The binder covers the exposed edge of a β-strand on a NUDIX hydrolase from Streptomycetaceae, along with the mostly nonpolar surface beside it. Such an edge offers backbone hydrogen bonds to a partner strand, and the starting design, an 81-residue minibinder, lays one of its own strands against it. Every structure and outcome here is computed rather than measured.

Target sequence: MANDTRTPARDACVVVARDDHGLVALLSAWFPLHEGEYLFLPGGRQEDGETLEDCARRELREEAGITAEHWRPLGSFAITLATTARVHLYEARGLAIGPQQLAVGEEGFKLMWWPMAGALAAAMDGRFLLQGGPLALFLAERMGVDR

Starting binder sequence: MSKKKKVKLIYEESEVNGVYIVRAGVSIDGEYHPFPKEQNVKPKEDEKPTEEQKNDPEFALKLAKELGLPELVKKIEEAMK

The binder's K37 and Q39 pair backbone to backbone with the target's W113 and L111, while its N17, V19 and I21 gather around the target's I97. Each mutant is compared with the baseline, the best design so far. Changes always refer to the binder.

After Y32→F/F35→N/E71→Q, how well does this binder bind? Y32 rests against the target's H21, F35 grazes its L23 and W113, and E71 brushes its A117. The prediction is less well than before. No reliable pose emerges, so contacts cannot tell us which change is responsible.

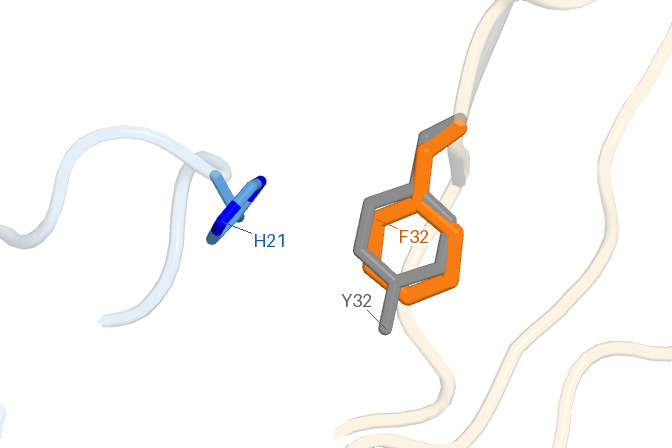
Y32→F overlaid on the baseline pose near target H21, with the old side chain gray, the new one orange and target residues blue. Dashes in these pictures mark polar contacts in a single prediction; the discussion ignores those that don't recur across predictions.

Does P34→L/K37→R/E38→K damage binding? P34 lies on the target's H21 and L23, K37 on its W113, and E38 on its M112. It does; predicted binding suffers. The mutant cannot be placed confidently, perhaps because it gives up a rigid proline and reverses a charge on the pairing strand.

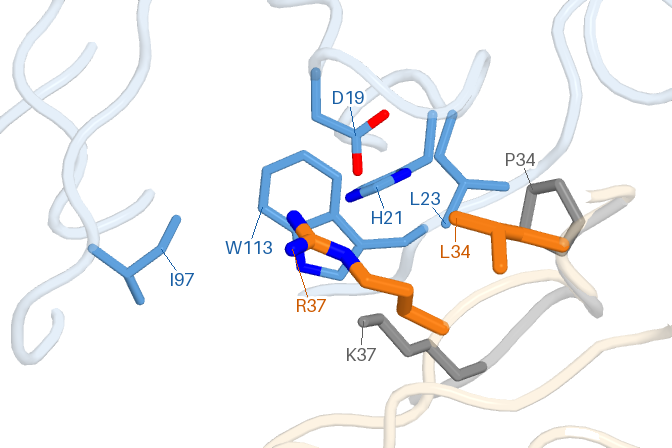
K37→R and P34→L overlaid on the baseline pose, near target H21, L23 and W113.

Would V19→E/Y32→E/E38→A/Q39→E loosen the binder's grip? V19 touches the target's I97, G98 and P99, Y32 its H21, E38 its M112, and Q39 its L111 and W113. Yes, the modelled grip loosens. The pose is uncertain, and bringing new carboxylates against largely nonpolar surface may be costly.

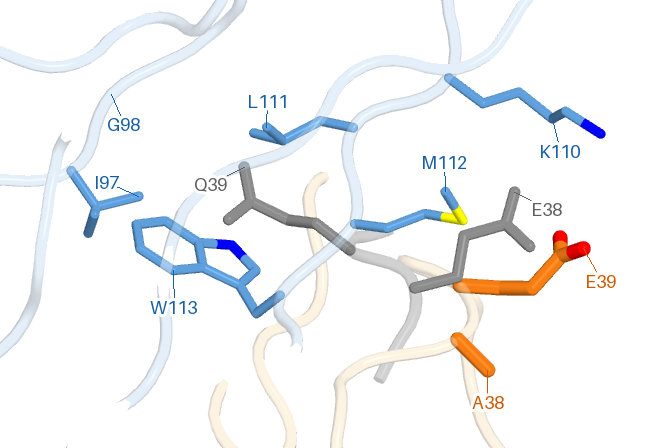
Q39→E and E38→A overlaid on the baseline pose, near target L111, M112 and W113.

Would the binder do better or worse after F35→L/K37→S/L67→Y? F35 skims the target's L23 and W113, K37 both pairs with and leans on that tryptophan, and L67 has no steady partner. Far better, by prediction, and this mutant becomes the baseline. S37 keeps the backbone pairing, L35 grazes the target's W113 and P115, and Y67 makes a backbone hydrogen bond to its R127. The binder's E38 leaves the target's M112, but P34 gains P115 and R23 settles onto the target's L23 and W113. A shorter residue 37 may make room for that arginine, though no change is tested alone.

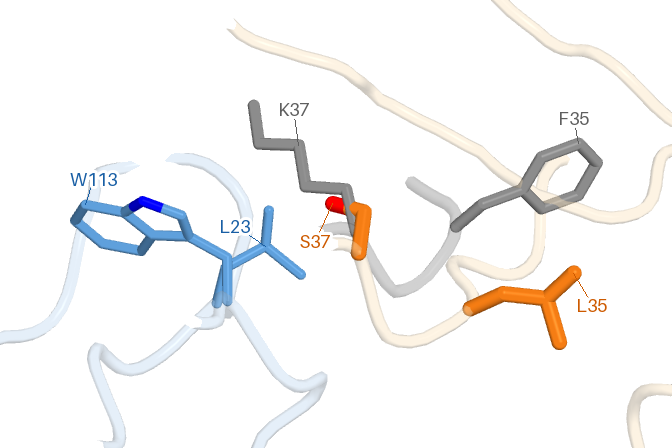
K37→S and F35→L beside target L23 and W113.

How does H33→Y/S37→Y/Y67→L fare? H33 has no lasting contact, S37 pairs with the target's W113, and Y67 bonds to its R127. Predicted binding is far weaker. Y37 now covers the target's L23 and W113, the binder's R23 shifts off them to H21, and the bond to R127 disappears. The new ring seems to take the arginine's place.

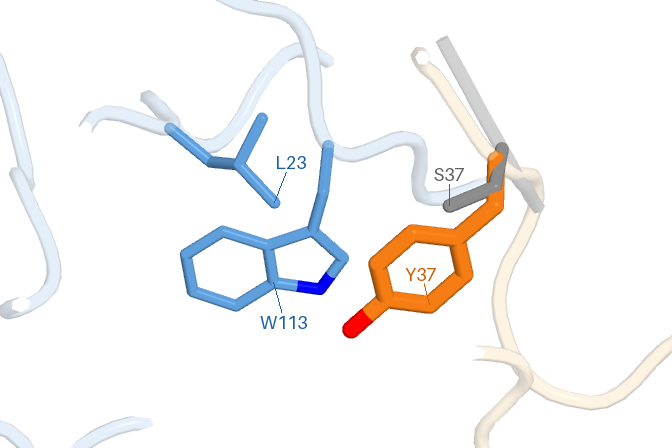
S37→Y beside target L23 and W113.

Is L9→I/Y11→F/E15→I harmful? All three sit in the binder's first strand, without steady target contact. It isn't; predicted binding improves, and the baseline takes these changes. The new residues make no steady contact either, so the interface does not explain the gain. Isoleucine favors β-strands and might stabilize the fold.

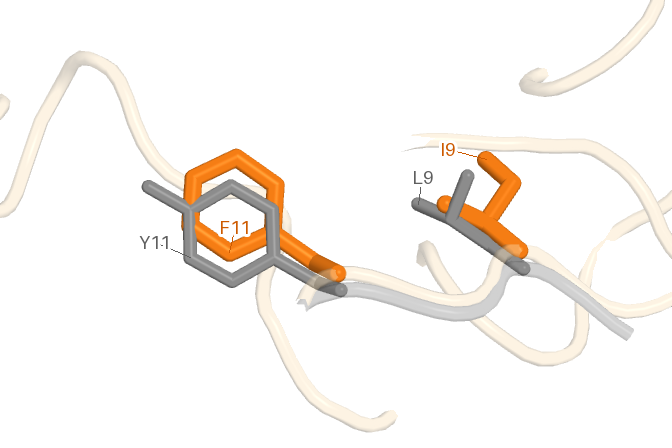
L9→I and Y11→F, with no target residue close enough to be drawn.

Would V19→H/R23→K/P36→V/Q39→F cost the binder its hold? V19 meets the target's I97 to P99, R23 its L23 and W113, P36 its W114 and P115, and Q39 its L111 and W113. Yes, the computed hold is much weaker. No dependable pose remains. Lysine lacks arginine's flat guanidinium and phenylalanine lacks glutamine's hydrogen-bonding amide, either of which could matter beside a tryptophan.

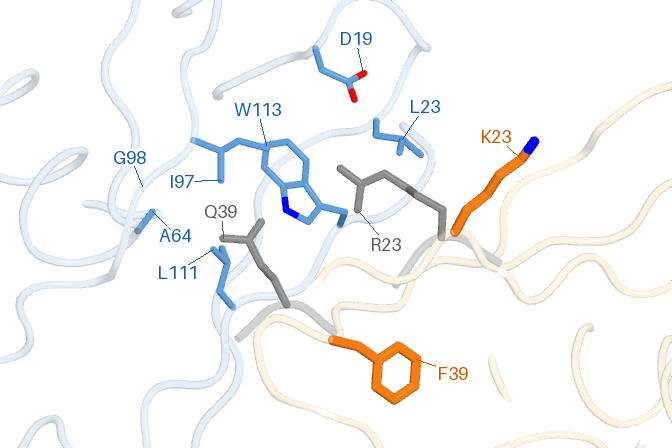
Q39→F and R23→K overlaid on the baseline pose, near target L23, L111 and W113.

Is V19→Y/S37→Y/K62→S/L69→D a step up or down? V19 lies along the target's I97 to P99, S37 pairs with its W113, L69 rests on its G118, and K62 has no steady partner. A long step down, the prediction says. Y19 keeps the target's G98 and P99, Y37 leans on its W113, and D69 moves to its A117. The binder's N17 and I21 lose the target's I97, and R23 loses L23, suggesting that the added bulk pushes neighbors away.

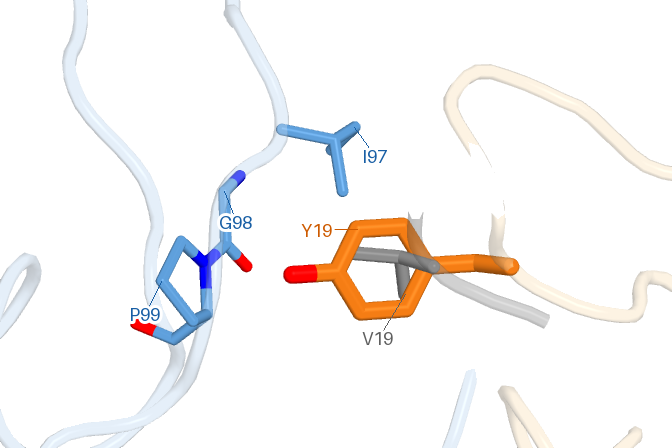
V19→Y beside target I97, G98 and P99.

How well does N17→S/I21→F/L69→S bind? N17 hydrogen-bonds to the backbone of the target's I97, I21 presses on the same residue, and L69 sits on its G118. Probably far less well, according to the model, which finds no convincing pose. Serine may be too short to replace either the asparagine's bond or the leucine's nonpolar cover.

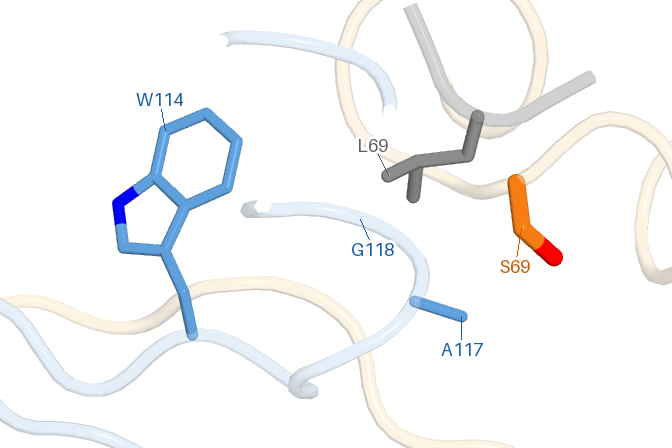
L69→S near target W114, A117 and G118.

Does binding suffer with P34→S/P36→M/E38→K? The two prolines flank the target's P115, also touching its L23 and W114 respectively, while E38 now lies against its K110. It does, severely, in the prediction. The pose is unresolved. Losing both prolines may slacken the approach to the pairing strand, and K38 would face a like charge.

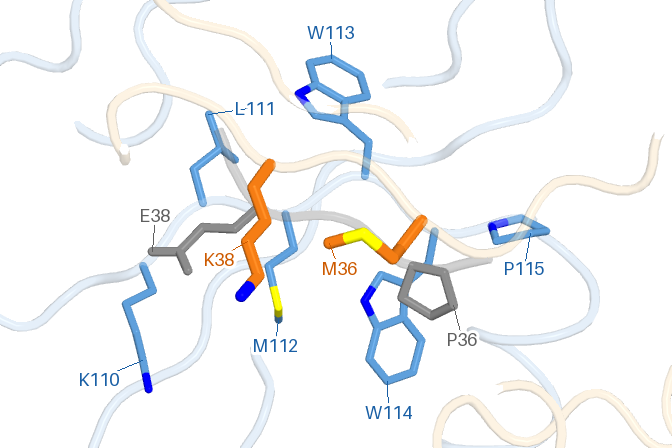
P36→M and E38→K beside target residues K110 to P115.

With S37→Y/E38→I/D46→S/L72→I, would the grip slip? S37 pairs with the target's W113 and E38 touches its K110, while the other two have no regular contact. Yes, the predicted grip slips badly. Y37 covers the target's L23 and W113, I38 lies on its M112, and the binder's N40 reaches Q100. Yet N17 and I21 let go of the target's I97, and R23 of its L23, so the fresh contacts apparently fail to repay those lost.

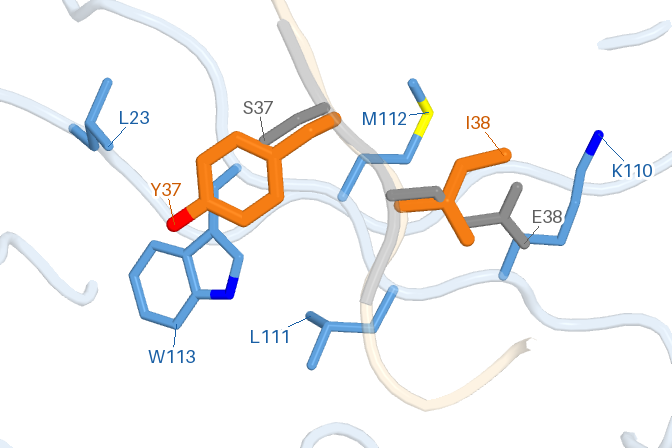
S37→Y and E38→I near target L23, K110, M112 and W113.

Should V19→L/Q39→H/Y67→M help or hurt? V19 spans the target's I97 to P99, Q39 holds its L111 and W113, and Y67 bonds to its R127 while now also touching W114. It is predicted to hurt. H39 preserves the glutamine's contacts and M67 keeps the bond but not the packing. L19 touches only the target's I97, from which the binder's N17 and I21 withdraw, and R23 leaves the target's L23. Leucine may crowd this corner.

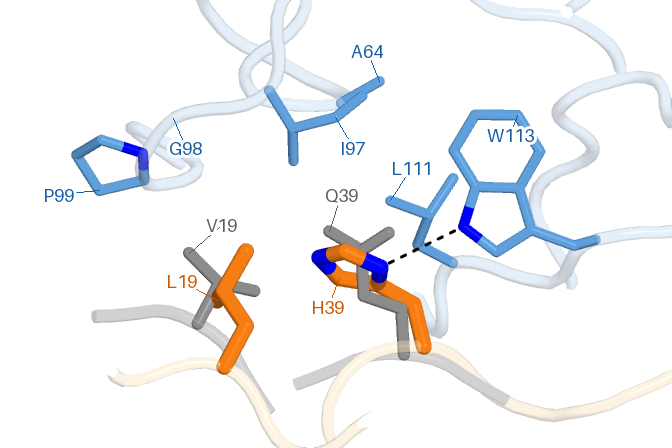
Q39→H and V19→L near target I97, L111 and W113.

After I10→T/V19→A/S37→T/E66→K, how strong is binding? V19 lies on the target's I97 to P99 and S37 pairs with its W113, while I10 and E66 make no steady contact. It is predicted to be stronger than before, and this becomes the baseline. A19 only brushes the target's I97 and G98, T37 keeps the pairing, and E38 regains its M112. The binder's Q39 and Y67 stop packing on the target's W113 and W114. Threonine may help by being compact and strand-favoring, but the credit cannot be divided.

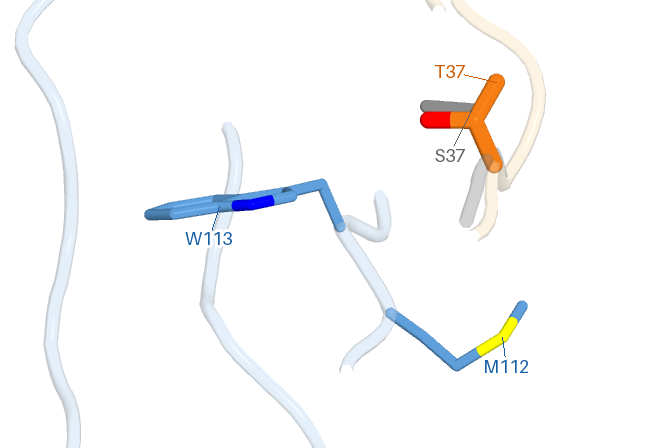
S37→T beside target M112 and W113.

Does E31→D/T37→Y/E38→Q/D46→S impair binding? T37 pairs with the target's W113, E38 spans its K110 and M112, and the other two have no stable partner. It does; modelled binding falls sharply. Q38 keeps both contacts and Y37 adds packing on the target's L23 and W113, but the binder's I21, N40 and Y67 lose the target's I97, Q100 and R127 respectively. Every mutant with Y37 has done much worse, which suggests the ring disturbs the wider fit.

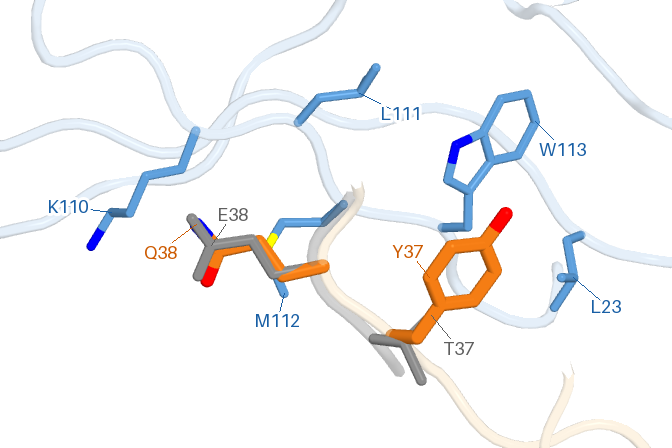
T37→Y and E38→Q near target L23, K110, M112 and W113.

Would R23→Q/Y67→F/L69→H weaken the hold? R23 rests on the target's L23 and W113, Y67 bonds to its R127, and L69 covers its G118. Yes, greatly, by prediction. No trustworthy pose is found. Glutamine cannot offer the tryptophan ring a positive charge as arginine can, which is one possible cause.

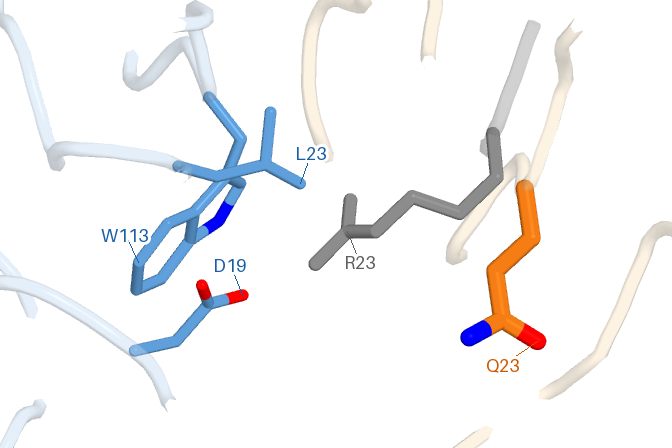
R23→Q near target D19, L23 and W113.

Is binding better or worse with E38→Q/Q39→N/Y67→H? E38 touches the target's K110 and M112, Q39 pairs with its L111 and hydrogen-bonds to its W113, and Y67 bonds to its R127. Much worse, in the model. Most contacts survive, but N39, apparently too short, rests against the target's W113 without the hydrogen bond. Q38 also gives up a charge that may complement the target's K110.

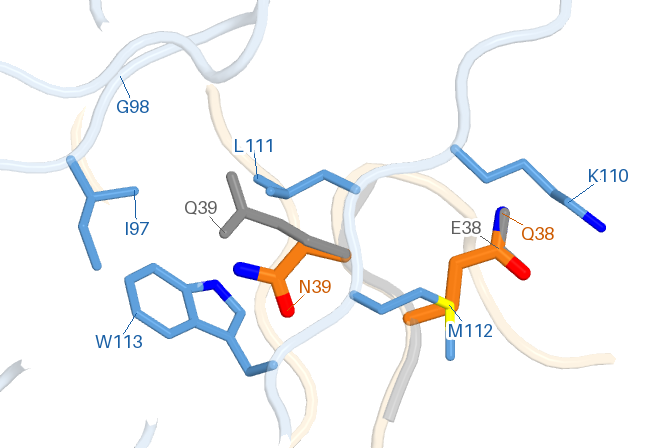
Q39→N and E38→Q near target K110, L111, M112 and W113.

What becomes of binding after R23→Q/E38→L/G68→A? R23 sits on the target's L23 and W113, E38 on its K110 and M112, and G68 just reaches its A121 and R127. It is expected to be far poorer. The binder has no well-defined pose, possibly because two charged contact residues are gone, although the loop may also need its glycine.

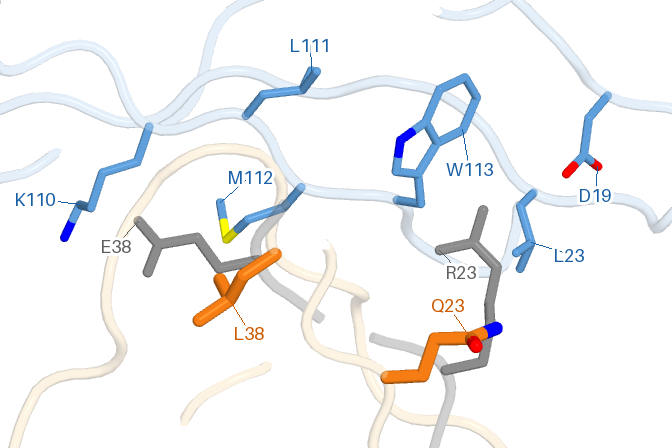
E38→L and R23→Q near target L23, K110, M112 and W113.

Does R23→I/P36→L/E38→F compromise binding? R23 meets the target's L23 and W113, P36 its W114 and P115, and E38 its K110 and M112. It does; predicted binding drops steeply. With the pose in doubt the cause stays open, but nonpolar side chains alone seem not to satisfy this surface.

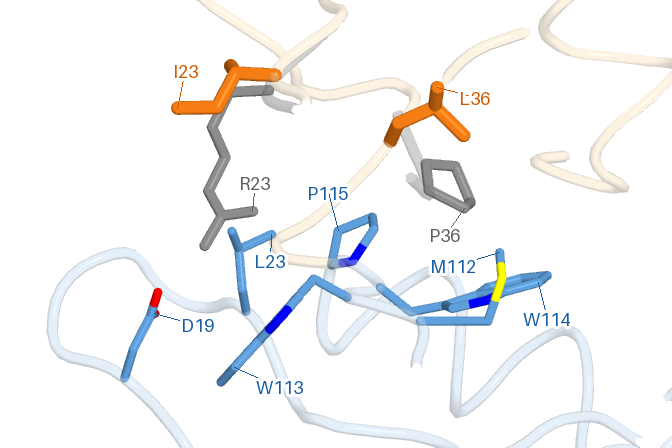
P36→L and R23→I overlaid on the baseline pose, near target L23, W113, W114 and P115.

Would the binder lose grip with N17→Q/A19→I/R23→Q/L35→F? N17 bonds to the backbone of the target's I97, A19 grazes its I97 and G98, R23 lies on its L23 and W113, and L35 skims its W113 and P115. Yes, the computed grip is far looser. No firm pose appears, as in every mutant that replaces R23, though that arginine is never changed alone.

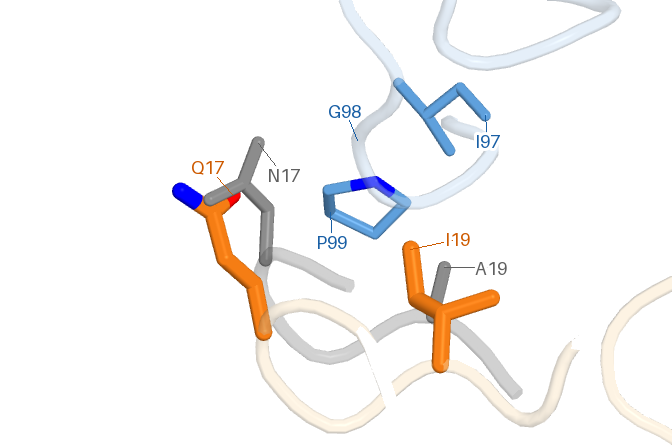
A19→I and N17→Q beside target I97, G98 and P99.

The best design is therefore the baseline carrying L9→I/I10→T/Y11→F/E15→I/V19→A/F35→L/K37→T/E66→K/L67→Y. It is predicted to bind far better than the start, with a confidently modelled interface.

Final binder sequence: MSKKKKVKITFEESIVNGAYIVRAGVSIDGEYHPLPTEQNVKPKEDEKPTEEQKNDPEFALKLAKKYGLPELVKKIEEAMK

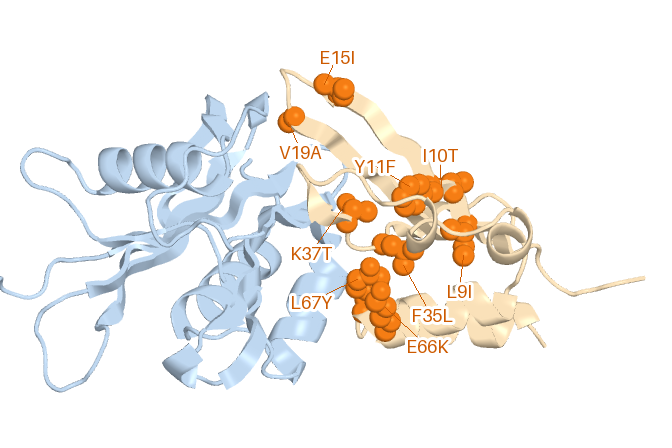
The whole final complex, with the target pale blue, the binder pale orange and side chains that differ from the start as orange spheres.

For this target, the predictions favor a binder strand that pairs with the target's L111 and W113. On that strand they favor a small serine or threonine at 37, glutamate at 38 against the target's K110 and M112, and glutamine at 39 to hydrogen-bond to its W113. The binder's R23 should lie on the target's L23 and W113, with prolines at 34 and 36 around its P115.

Around this core, the preferred arrangement has the binder's N17 and I21 holding the target's I97, with a small nonpolar residue at 19 between them. The binder's N40 bonds to the target's Q100, Y67 bonds to its R127, and nonpolar L69 and P70 cover its G118 and A121. The predictions argue against tyrosine at 37, anything larger than valine at 19, polar residues at 69, and replacing R23, E38, Q39 or the prolines at 34 and 36. Since changes always come in groups, these preferences are inferred from recurring patterns.